# Computed Interface Preferences of a Nanobody Against an Actinomycete Monooxygenase

## The target and its site

The target was an antibiotic biosynthesis monooxygenase from Actinomycetes, and the sequence studied may be one domain of it. Every structure here was modelled and every gain, loss or neutral result was calculated; nothing was measured at the bench.

Target sequence: MYVCVNRIRVIGSTEEYERVYREGSDFMATLPGHVRHKLLRSQREPAVYFSVAEWTDAESYRRMCEVPKVREIFDQVSDIIELENHECLIAYQGE

The binder was a nanobody of 113 residues, numbered sequentially along the chain.

Starting design: QVQLVESGGGLVQPGRSLRLSCAASGYIVSSGKSAWYRQAPGKQRELVASILRSGSTVYADSVKGRFTISRDNGKNTVYLQMNSLKPEDTAVYYCNVFLGIYWGQGTQVTVSS

Folding the sequences together gives this model.
């Protein structure tokens, strides 16, 4: 299980960011190796989001990043967000 | 496959200029935000300049007025013009596209008398 965690600071329209995230997430869900995703609104930091996306392995995640349509969708908000990307393996998972 | 190739680094004396290039393949640089970062030995990588999809530019305070980021869409290339170079500008310079996802291998800039 390969987990991508992003911290996203939105410096423009949060409504526009959420709309684009839904579009990108819906498309990514059609790609091989997608497991699930969540977009989280921070309750402590205004206009900050965390995305948590699970992929079966690192290769399926990397193939998704190479798909031109994925880049086209998310580039729609490149000017209104700052993104901090973390690629993770699960160290522990509780029940 | 996205590839970014930086070039134009080197050893120069203080006060001189360099122009860095970042040639992209597999990614259209005008479709999103591009940036130059630098990392000096023992320090964390820091933002130097970015050029937005809109064409607007953002600079670190330490380089404002000396450095200029630009983009040539026909050559699919991002540039960093570095004027009035100081020893403090010594670092490996990296270009980045797609919100921090794709990075070049870096080009060394050394400013020394």
């Amino acid at each position: 299980m390969y987990v991508c965690v992003n911290r996203i600071r939105v410096i423009g329209s949060t409504e526009e960011y959420e709309r684009v995230y839904r579009e990108g997430s819906d498309f990514m869900a059609t790609l091989p190796g997608h497991v699930r995703h969540k977009l989280l609104r921070s309750q402590r930091e205004p206009a900050v989001y965390f995305s948590v996306a699970e992929w079966t392995d690192a290769e399926s995640y990397r193939r998704m990043c190479e798909v031109p349509k994925v880049r086209e969708i998310f580039d729609q908000v490149s000017d209104i967000i700052e993104l901090e990307n973390h690629e993770c393996l699960i160290a522990y998972q509780g029940e | 496959q996205v590839q970014l190739v930086e070039s134009g680094g080197g050893l120069v004396q203080p006060g001189r200029s360099l122009r860095l290039s970042c040639a992209a393949s597999g990614y259209i640089v005008s479709s999103g935000k591009s940036a130059w970062y630098r990392q000096a030995p023992g320090k964390q990588r820091e933002l130097v300049a970015s050029i937005l999809r809109s064409g607007s530019t953002v600079y670190a305070d330490s380089v404002k007025g000396r450095f200029t980021i630009s983009r040539d869409n026909g050559k699919n290339t991002v540039y960093l013009q570095m004027n009035s170079l100081k020893p403090e500008d010594t670092a490996v310079y990296y270009c980045n596209v797609f919100l921090g996802i794709y990075w070049g291998q870096g080009t060394q800039v050394t400013v020394s008398s």

The site combined helix residues (Y61, C65, E66, V70, R71, F74, D75, Q76, S78 and D79) with strand residues (I81, L83 and N85). It therefore offered acidic groups, one basic group (R71) and nonpolar surface.

In the starting model, binder CDR1 met target R71, D75, S78 and I81, and CDR2 lay along D79. In CDR3, F98, L99 and I101 covered mostly nonpolar surface, while Y102 reached C65. The framework residues Q1 and V2 hydrogen-bonded to E66 through their backbones.

## Three loops across the helix

Trial 1 combined S to W at position 31, F to V at position 98 and Y to W at position 102. S31 had hydrogen-bonded to target D75, F98 had packed on R71, F74 and D75, and Y102 had bonded to the backbone of C65. The set was predicted to destabilize the complex strongly. The model gave no reliable placement, so the three effects could not be separated.

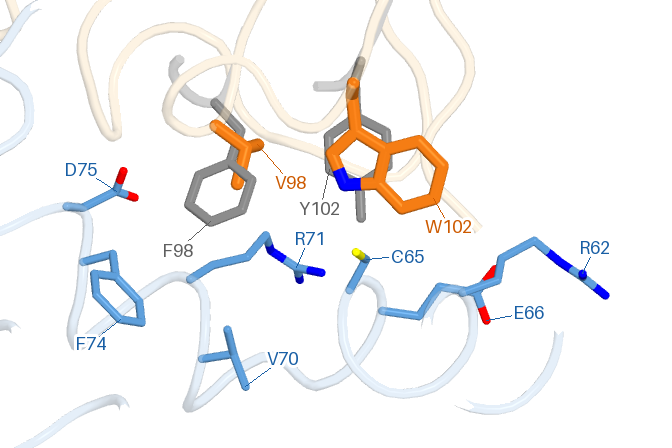
Binder mutations F to V at position 98 and Y to W at position 102 near target R71, F74, D75 and C65, with old side chains gray, new ones orange and target residues blue. These views use one predicted model apiece and draw its polar contacts as dashes; some don't hold up in repeat predictions, and the text doesn't count them.

Trial 2 changed G to D at position 32, L to H at position 52 and R to T at position 53. G32 had only grazed D75 and S78, L52 had packed on D79, and R53 had bonded to D79 through its backbone. Predicted affinity was far lower, again without a trustworthy pose. Adding a negative charge near D75 may have contributed, but the set did not isolate it.

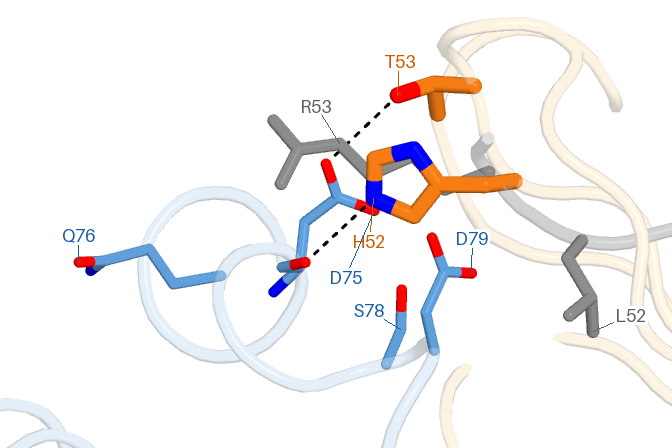
Binder mutations R to T at position 53 and L to H at position 52, with target D75, Q76, S78 and D79.

Trial 3 made one mutation, G to A at position 26, where the glycine backbone had bonded to R71. This variant ranked far worse than the running best, still the starting design. No dependable contacts were modelled, and the old ones do not explain why so small a change cost so much.

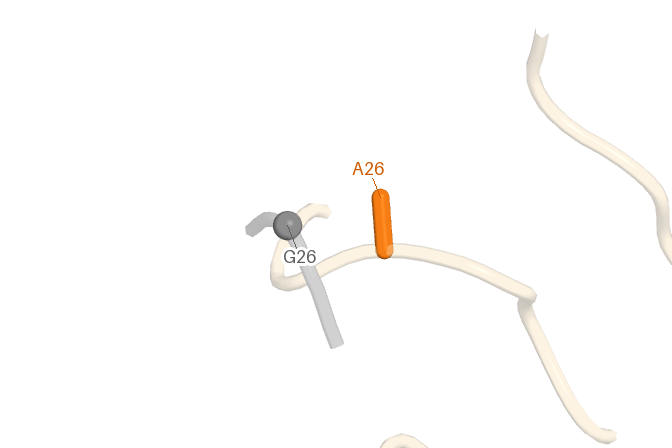
Binder mutation G to A at position 26, with no target residue close enough to be drawn.

Trial 4 joined S to Y at position 54, F to Y at position 98 and L to T at position 99. S54 had bonded to D79 through its backbone, F98 had packed on R71, F74 and D75, and L99 had covered S78, I81 and L83. The complex was predicted to be heavily destabilized, and its pose was uncertain. Placing a polar threonine against I81 and L83 is one plausible cost among three changes.

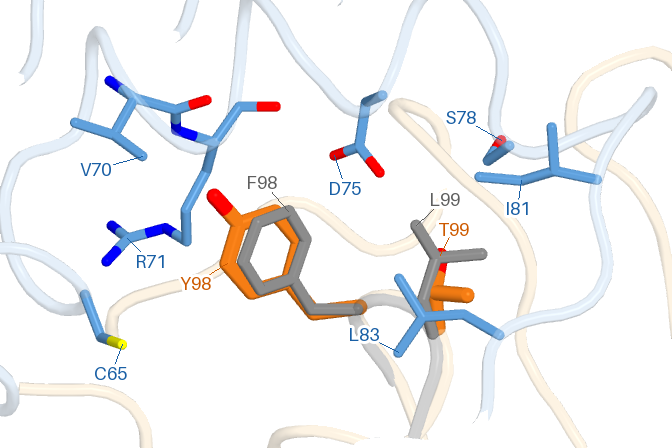
Binder mutations F to Y at position 98 and L to T at position 99, laid onto the earlier design's pose, near target R71, D75, I81 and L83.

Trial 5 tested S to I at position 31 alone, replacing the serine that had hydrogen-bonded to D75. Predicted affinity dropped sharply, and the binding pose could not be modelled with confidence. The likely reason is that isoleucine's nonpolar side chain cannot hydrogen-bond to an acidic residue.

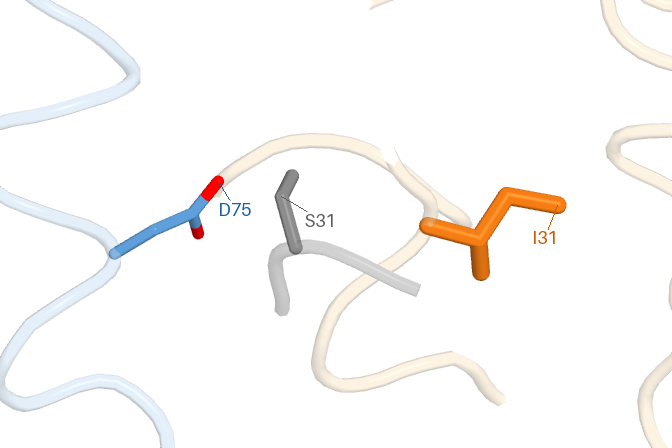
Binder mutation S to I at position 31, laid onto the earlier design's pose, with target D75.

## The loop edges and the C65 end

Trial 6 changed I to T at position 28, a CDR1 residue with no lasting target contact. The variant ranked level with the running best, which was kept. Threonine made no lasting contact either, consistent with a position outside the interface.

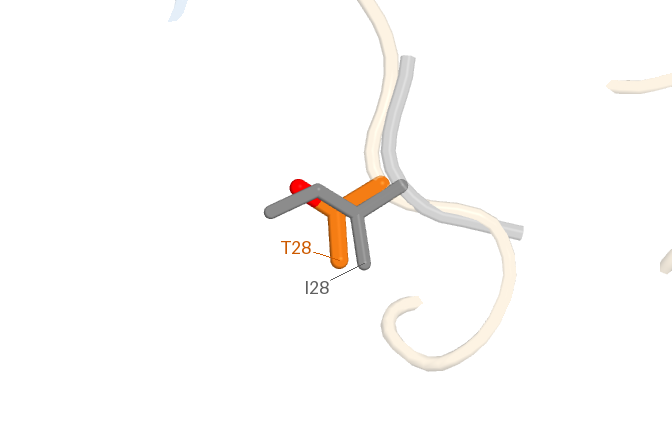
Binder mutation I to T at position 28, with no target residue close enough to be drawn.

Trial 7 combined G to N at position 32, L to F at position 52 and Y to E at position 102. These residues had, respectively, grazed D75 and S78, packed on D79, and bonded to the backbone of C65. The set was predicted to destabilize the complex severely, with no reliable pose. Glutamate beside E66 would bring like charges together, a possible but unisolated cause.

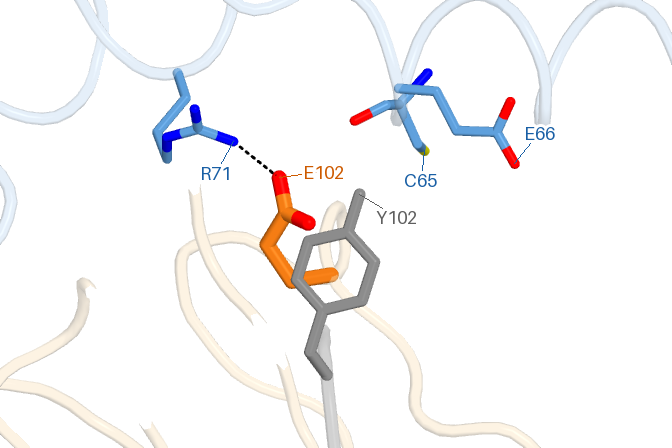
Binder mutation Y to E at position 102, with target C65, E66 and R71.

Trial 8 changed only Y to V at position 102, removing the side chain that had bonded to the backbone of C65. Predicted affinity was essentially unchanged, so the running best stood. V102 made no steady contact, and F98 lost its packing on F74 and D75, while V2 gained packing on R71. The hydrogen bond to C65 therefore appeared to add little on balance.

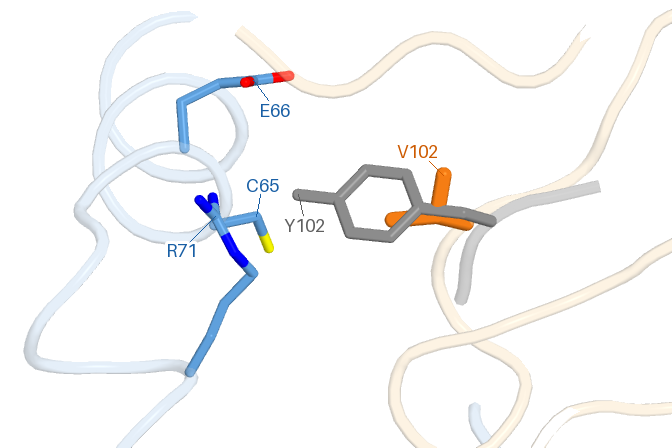
Binder mutation Y to V at position 102, with target C65, E66 and R71.

Trial 9 brought together Y to H at position 27, S to E at position 31 and L to N at position 52. Y27 had packed on R71 and D75 and bonded to D75, S31 had bonded to D75, and L52 had packed on D79. The variant ranked far worse and lacked a dependable pose. Glutamate facing D75 would be expected to repel it, though the other two changes may have mattered as well.

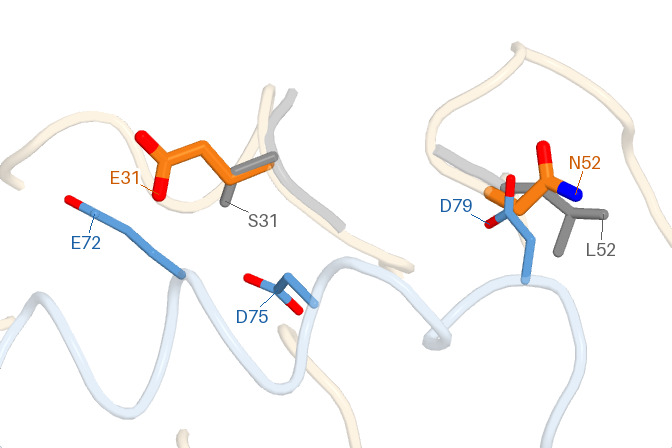
Binder mutations S to E at position 31 and L to N at position 52, laid onto the earlier design's pose, with target E72, D75 and D79.

Trial 10 paired Y to M at position 27 with R to G at position 53 and F to V at position 98. The old residues had met R71 and D75, the D79 side of the helix, and the R71, F74 and D75 surface. A large loss of predicted affinity followed, and no contacts could be assigned with confidence. Two aromatic rings and a positive charge were lost together, so their shares are unknown.

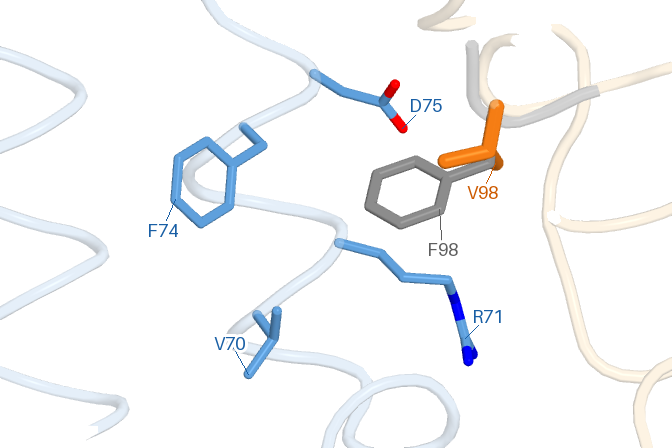
Binder mutation F to V at position 98, laid onto the earlier design's pose, with target V70, R71, F74 and D75.

## Around D75, D79 and N85

Trial 11 introduced Y to R at position 27, G to R at position 32 and Y to G at position 102. Y27 had packed on R71 and D75 and bonded to D75, G32 had barely met D75 and S78, and Y102 had bonded to C65. The set was predicted to destabilize the complex, though less drastically than most earlier sets. R32 formed a salt bridge with D75 but also sat close to the like-charged R71. The pose shifted, and the bonds from G26 to R71, S31 to D75 and the K33 backbone to S78 disappeared, which may have outweighed the new bridge.

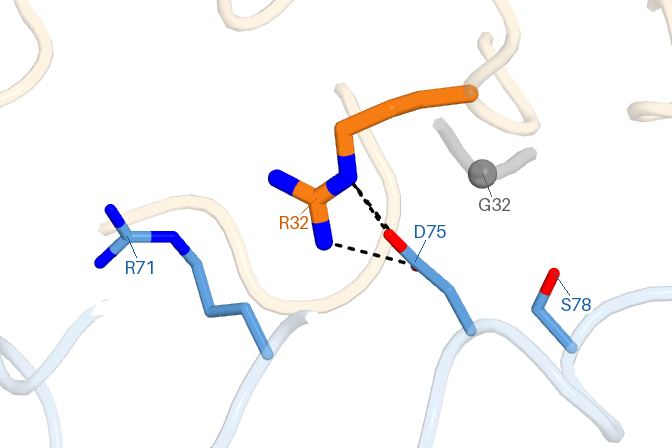
Binder mutation G to R at position 32, with target R71, D75 and S78.

Trial 12 changed R to Y at position 53, where the arginine backbone had bonded to D79. On its own, this mutation ranked far worse, and the pose was not trustworthy. A backbone bond does not directly explain the loss; a missing positive charge near D75 and D79 may.

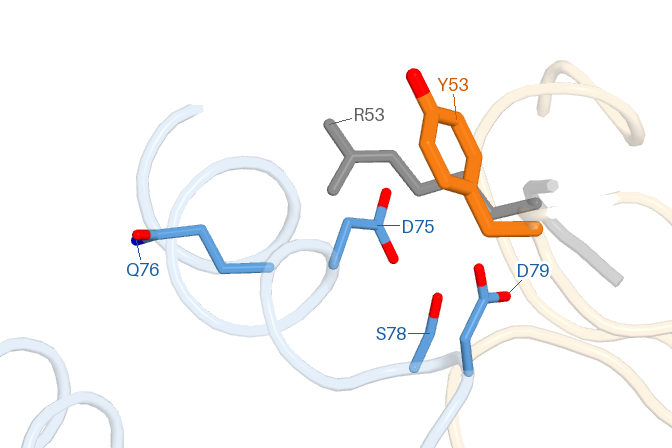
Binder mutation R to Y at position 53, with target D75, Q76, S78 and D79.

Trial 13 placed E at position 101 in place of I, which had packed on N85. The complex was predicted to be strongly destabilized, and no confident arrangement emerged. A charged side chain probably suited this packing position poorly.

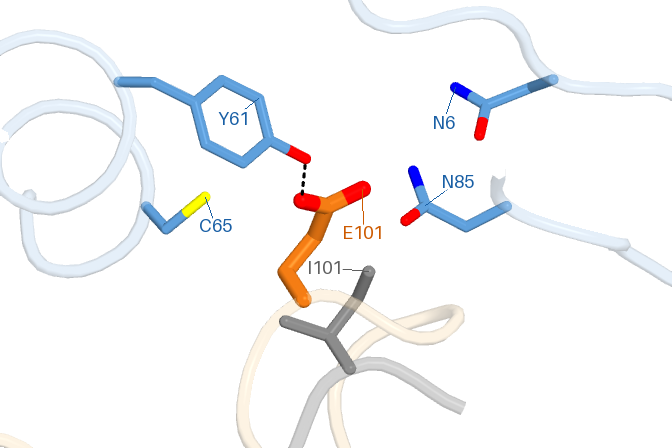
Binder mutation I to E at position 101, with target N6, Y61, C65 and N85.

## The patch of C65, E66 and R71

Trial 14 changed Y to F at position 102, where tyrosine had bonded to the backbone of C65. The mutation was predicted to stabilize the complex greatly, and this variant became the running best. F102 packed on C65, E66 and R71. A plausible reason is that the nonpolar ring gained more from packing than was lost with the hydroxyl.

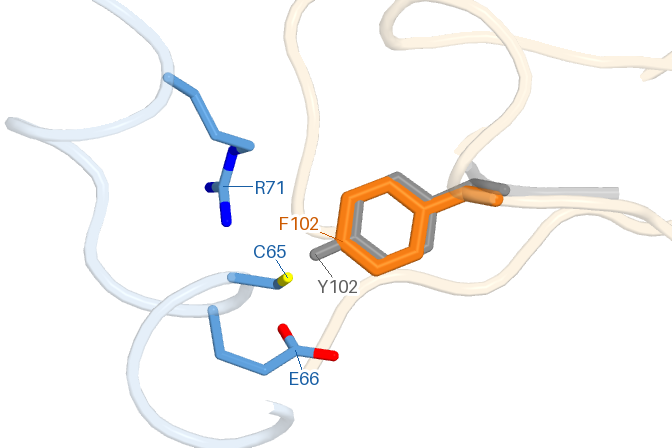
Binder mutation Y to F at position 102, with target C65, E66 and R71.

Trial 15 added G to D at position 26, I to T at position 28 and V to I at position 58. G26 had bonded to R71 through its backbone, while I28 and V58 had made no steady contacts. Predicted affinity was higher, and all three mutations were carried forward. D26 kept the backbone bond, and T28 and I58 still made no steady contacts. The contacts do not explain the gain, and no single change can be credited.

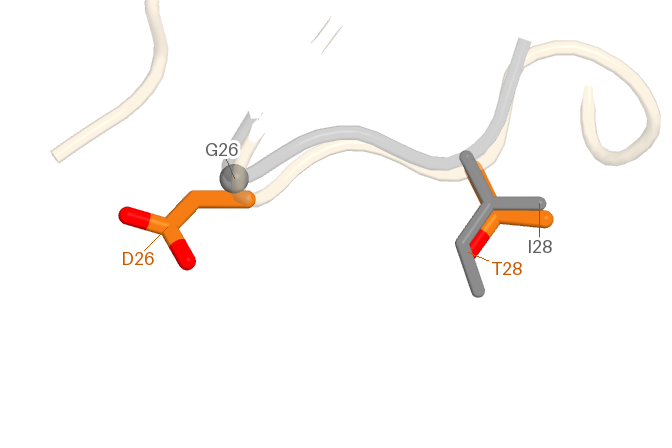
Binder mutations G to D at position 26 and I to T at position 28, with no target residue close enough to be drawn.

## From S78 to the CDR3 tip

Trial 16 changed K to R at position 33. The lysine had packed on S78, bonded to it through its backbone, and used its side chain to bond to the backbones of S78 and I81. The result was neutral, so the running best was retained. R33 reproduced all these contacts, although L99 lost its packing on L83. Both side chains are long and positively charged, which probably explains the tolerance.

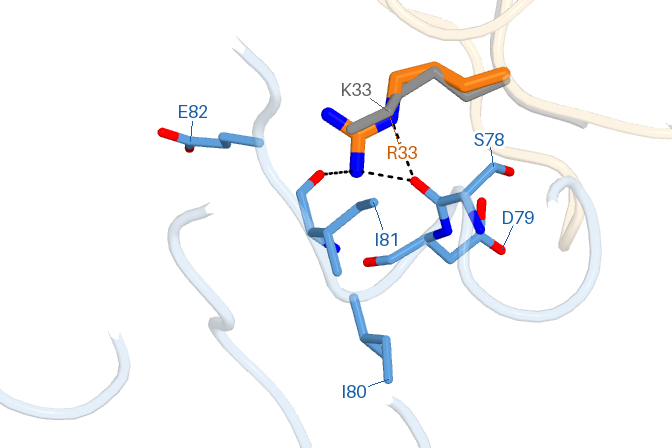
Binder mutation K to R at position 33, with target S78, D79, I80, I81 and E82.

Trial 17 tested G to N at position 32 alone, where glycine had only brushed D75 and S78. The variant ranked far worse. N32 barely met D75; R53 gained packing on D75 and D79, but S31 lost its bond to D75 and the K33 backbone lost its bond to S78. The larger side chain probably disturbed its neighbors.

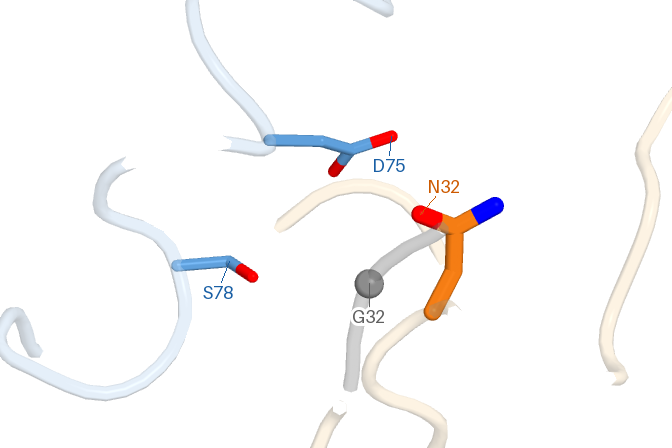
Binder mutation G to N at position 32, with target D75 and S78.

Trial 18 changed F to L at position 102, replacing the ring packed on C65, E66 and R71. It was predicted to destabilize the complex, by a clear but not extreme margin. L102 only skimmed R71, and F98 lost packing on D75. Leucine, without an aromatic ring, apparently could not cover the same patch.

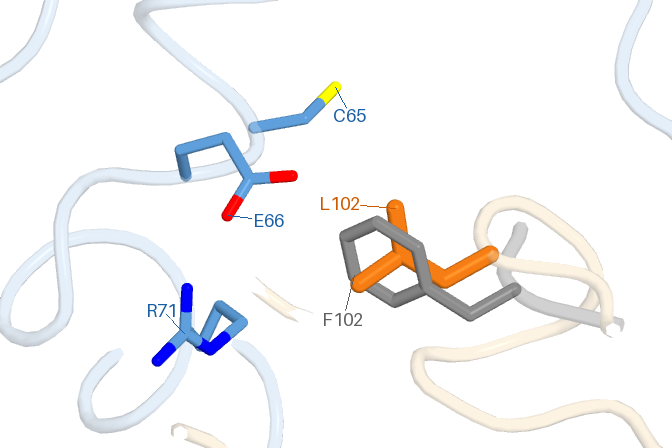
Binder mutation F to L at position 102, with target C65, E66 and R71.

Trial 19 united S to P at position 31, K to I at position 33 and L to M at position 99. S31 had bonded to D75, K33 had held S78 and I81, and L99 had packed on S78, I81 and L83. Predicted affinity was far lower, and the pose was unreliable. Proline and isoleucine both removed side-chain hydrogen-bonding groups, a likely but unseparated cost.

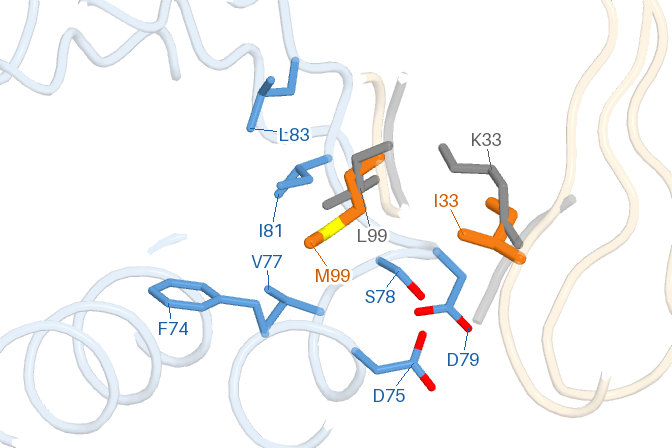
Binder mutations L to M at position 99 and K to I at position 33, near target S78, I81 and L83.

## The final design

The overall best was the variant from Trial 15, carrying D26, T28, I58 and F102. It ranked far better than the starting design, with a confidently modelled interface.

Final design: QVQLVESGGGLVQPGRSLRLSCAASDYTVSSGKSAWYRQAPGKQRELVASILRSGSTIYADSVKGRFTISRDNGKNTVYLQMNSLKPEDTAVYYCNVFLGIFWGQGTQVTVSS

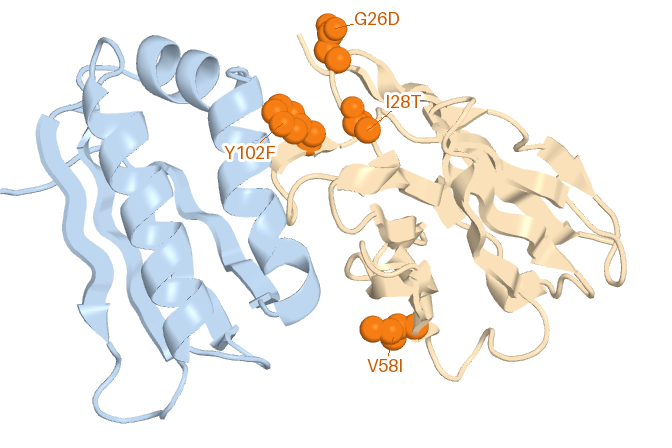
The whole final complex, with the target pale blue, the binder pale orange and the side chains that differ from the start shown as orange spheres.

## What this target wants from a binder

The clearest preference was at position 102, where the predictions favored phenylalanine over tyrosine, and over leucine in the later background, for packing on C65, E66 and R71. Valine merely matched tyrosine.

In CDR1, the predictions favored a small hydrogen-bonding serine at 31 facing D75, glycine at 32, and a long, positively charged residue at 33 for S78 and I81. Asparagine at 32 was costly even alone. At 26, alanine alone did badly, whereas aspartate was accepted within a favorable set.

In CDR2, arginine at 53 appeared worth keeping near D75 and D79. In CDR3, isoleucine at 101 was favored over glutamate. Keeping Y27, L52, S54, F98 and L99 is a more cautious recommendation, because their replacements were tested only in groups.

The predictions advise against nonpolar replacements for S31, bulk at 32 and negative charge at 101. Negative charge at 31 or 102 also looks risky, but was tried only alongside other changes.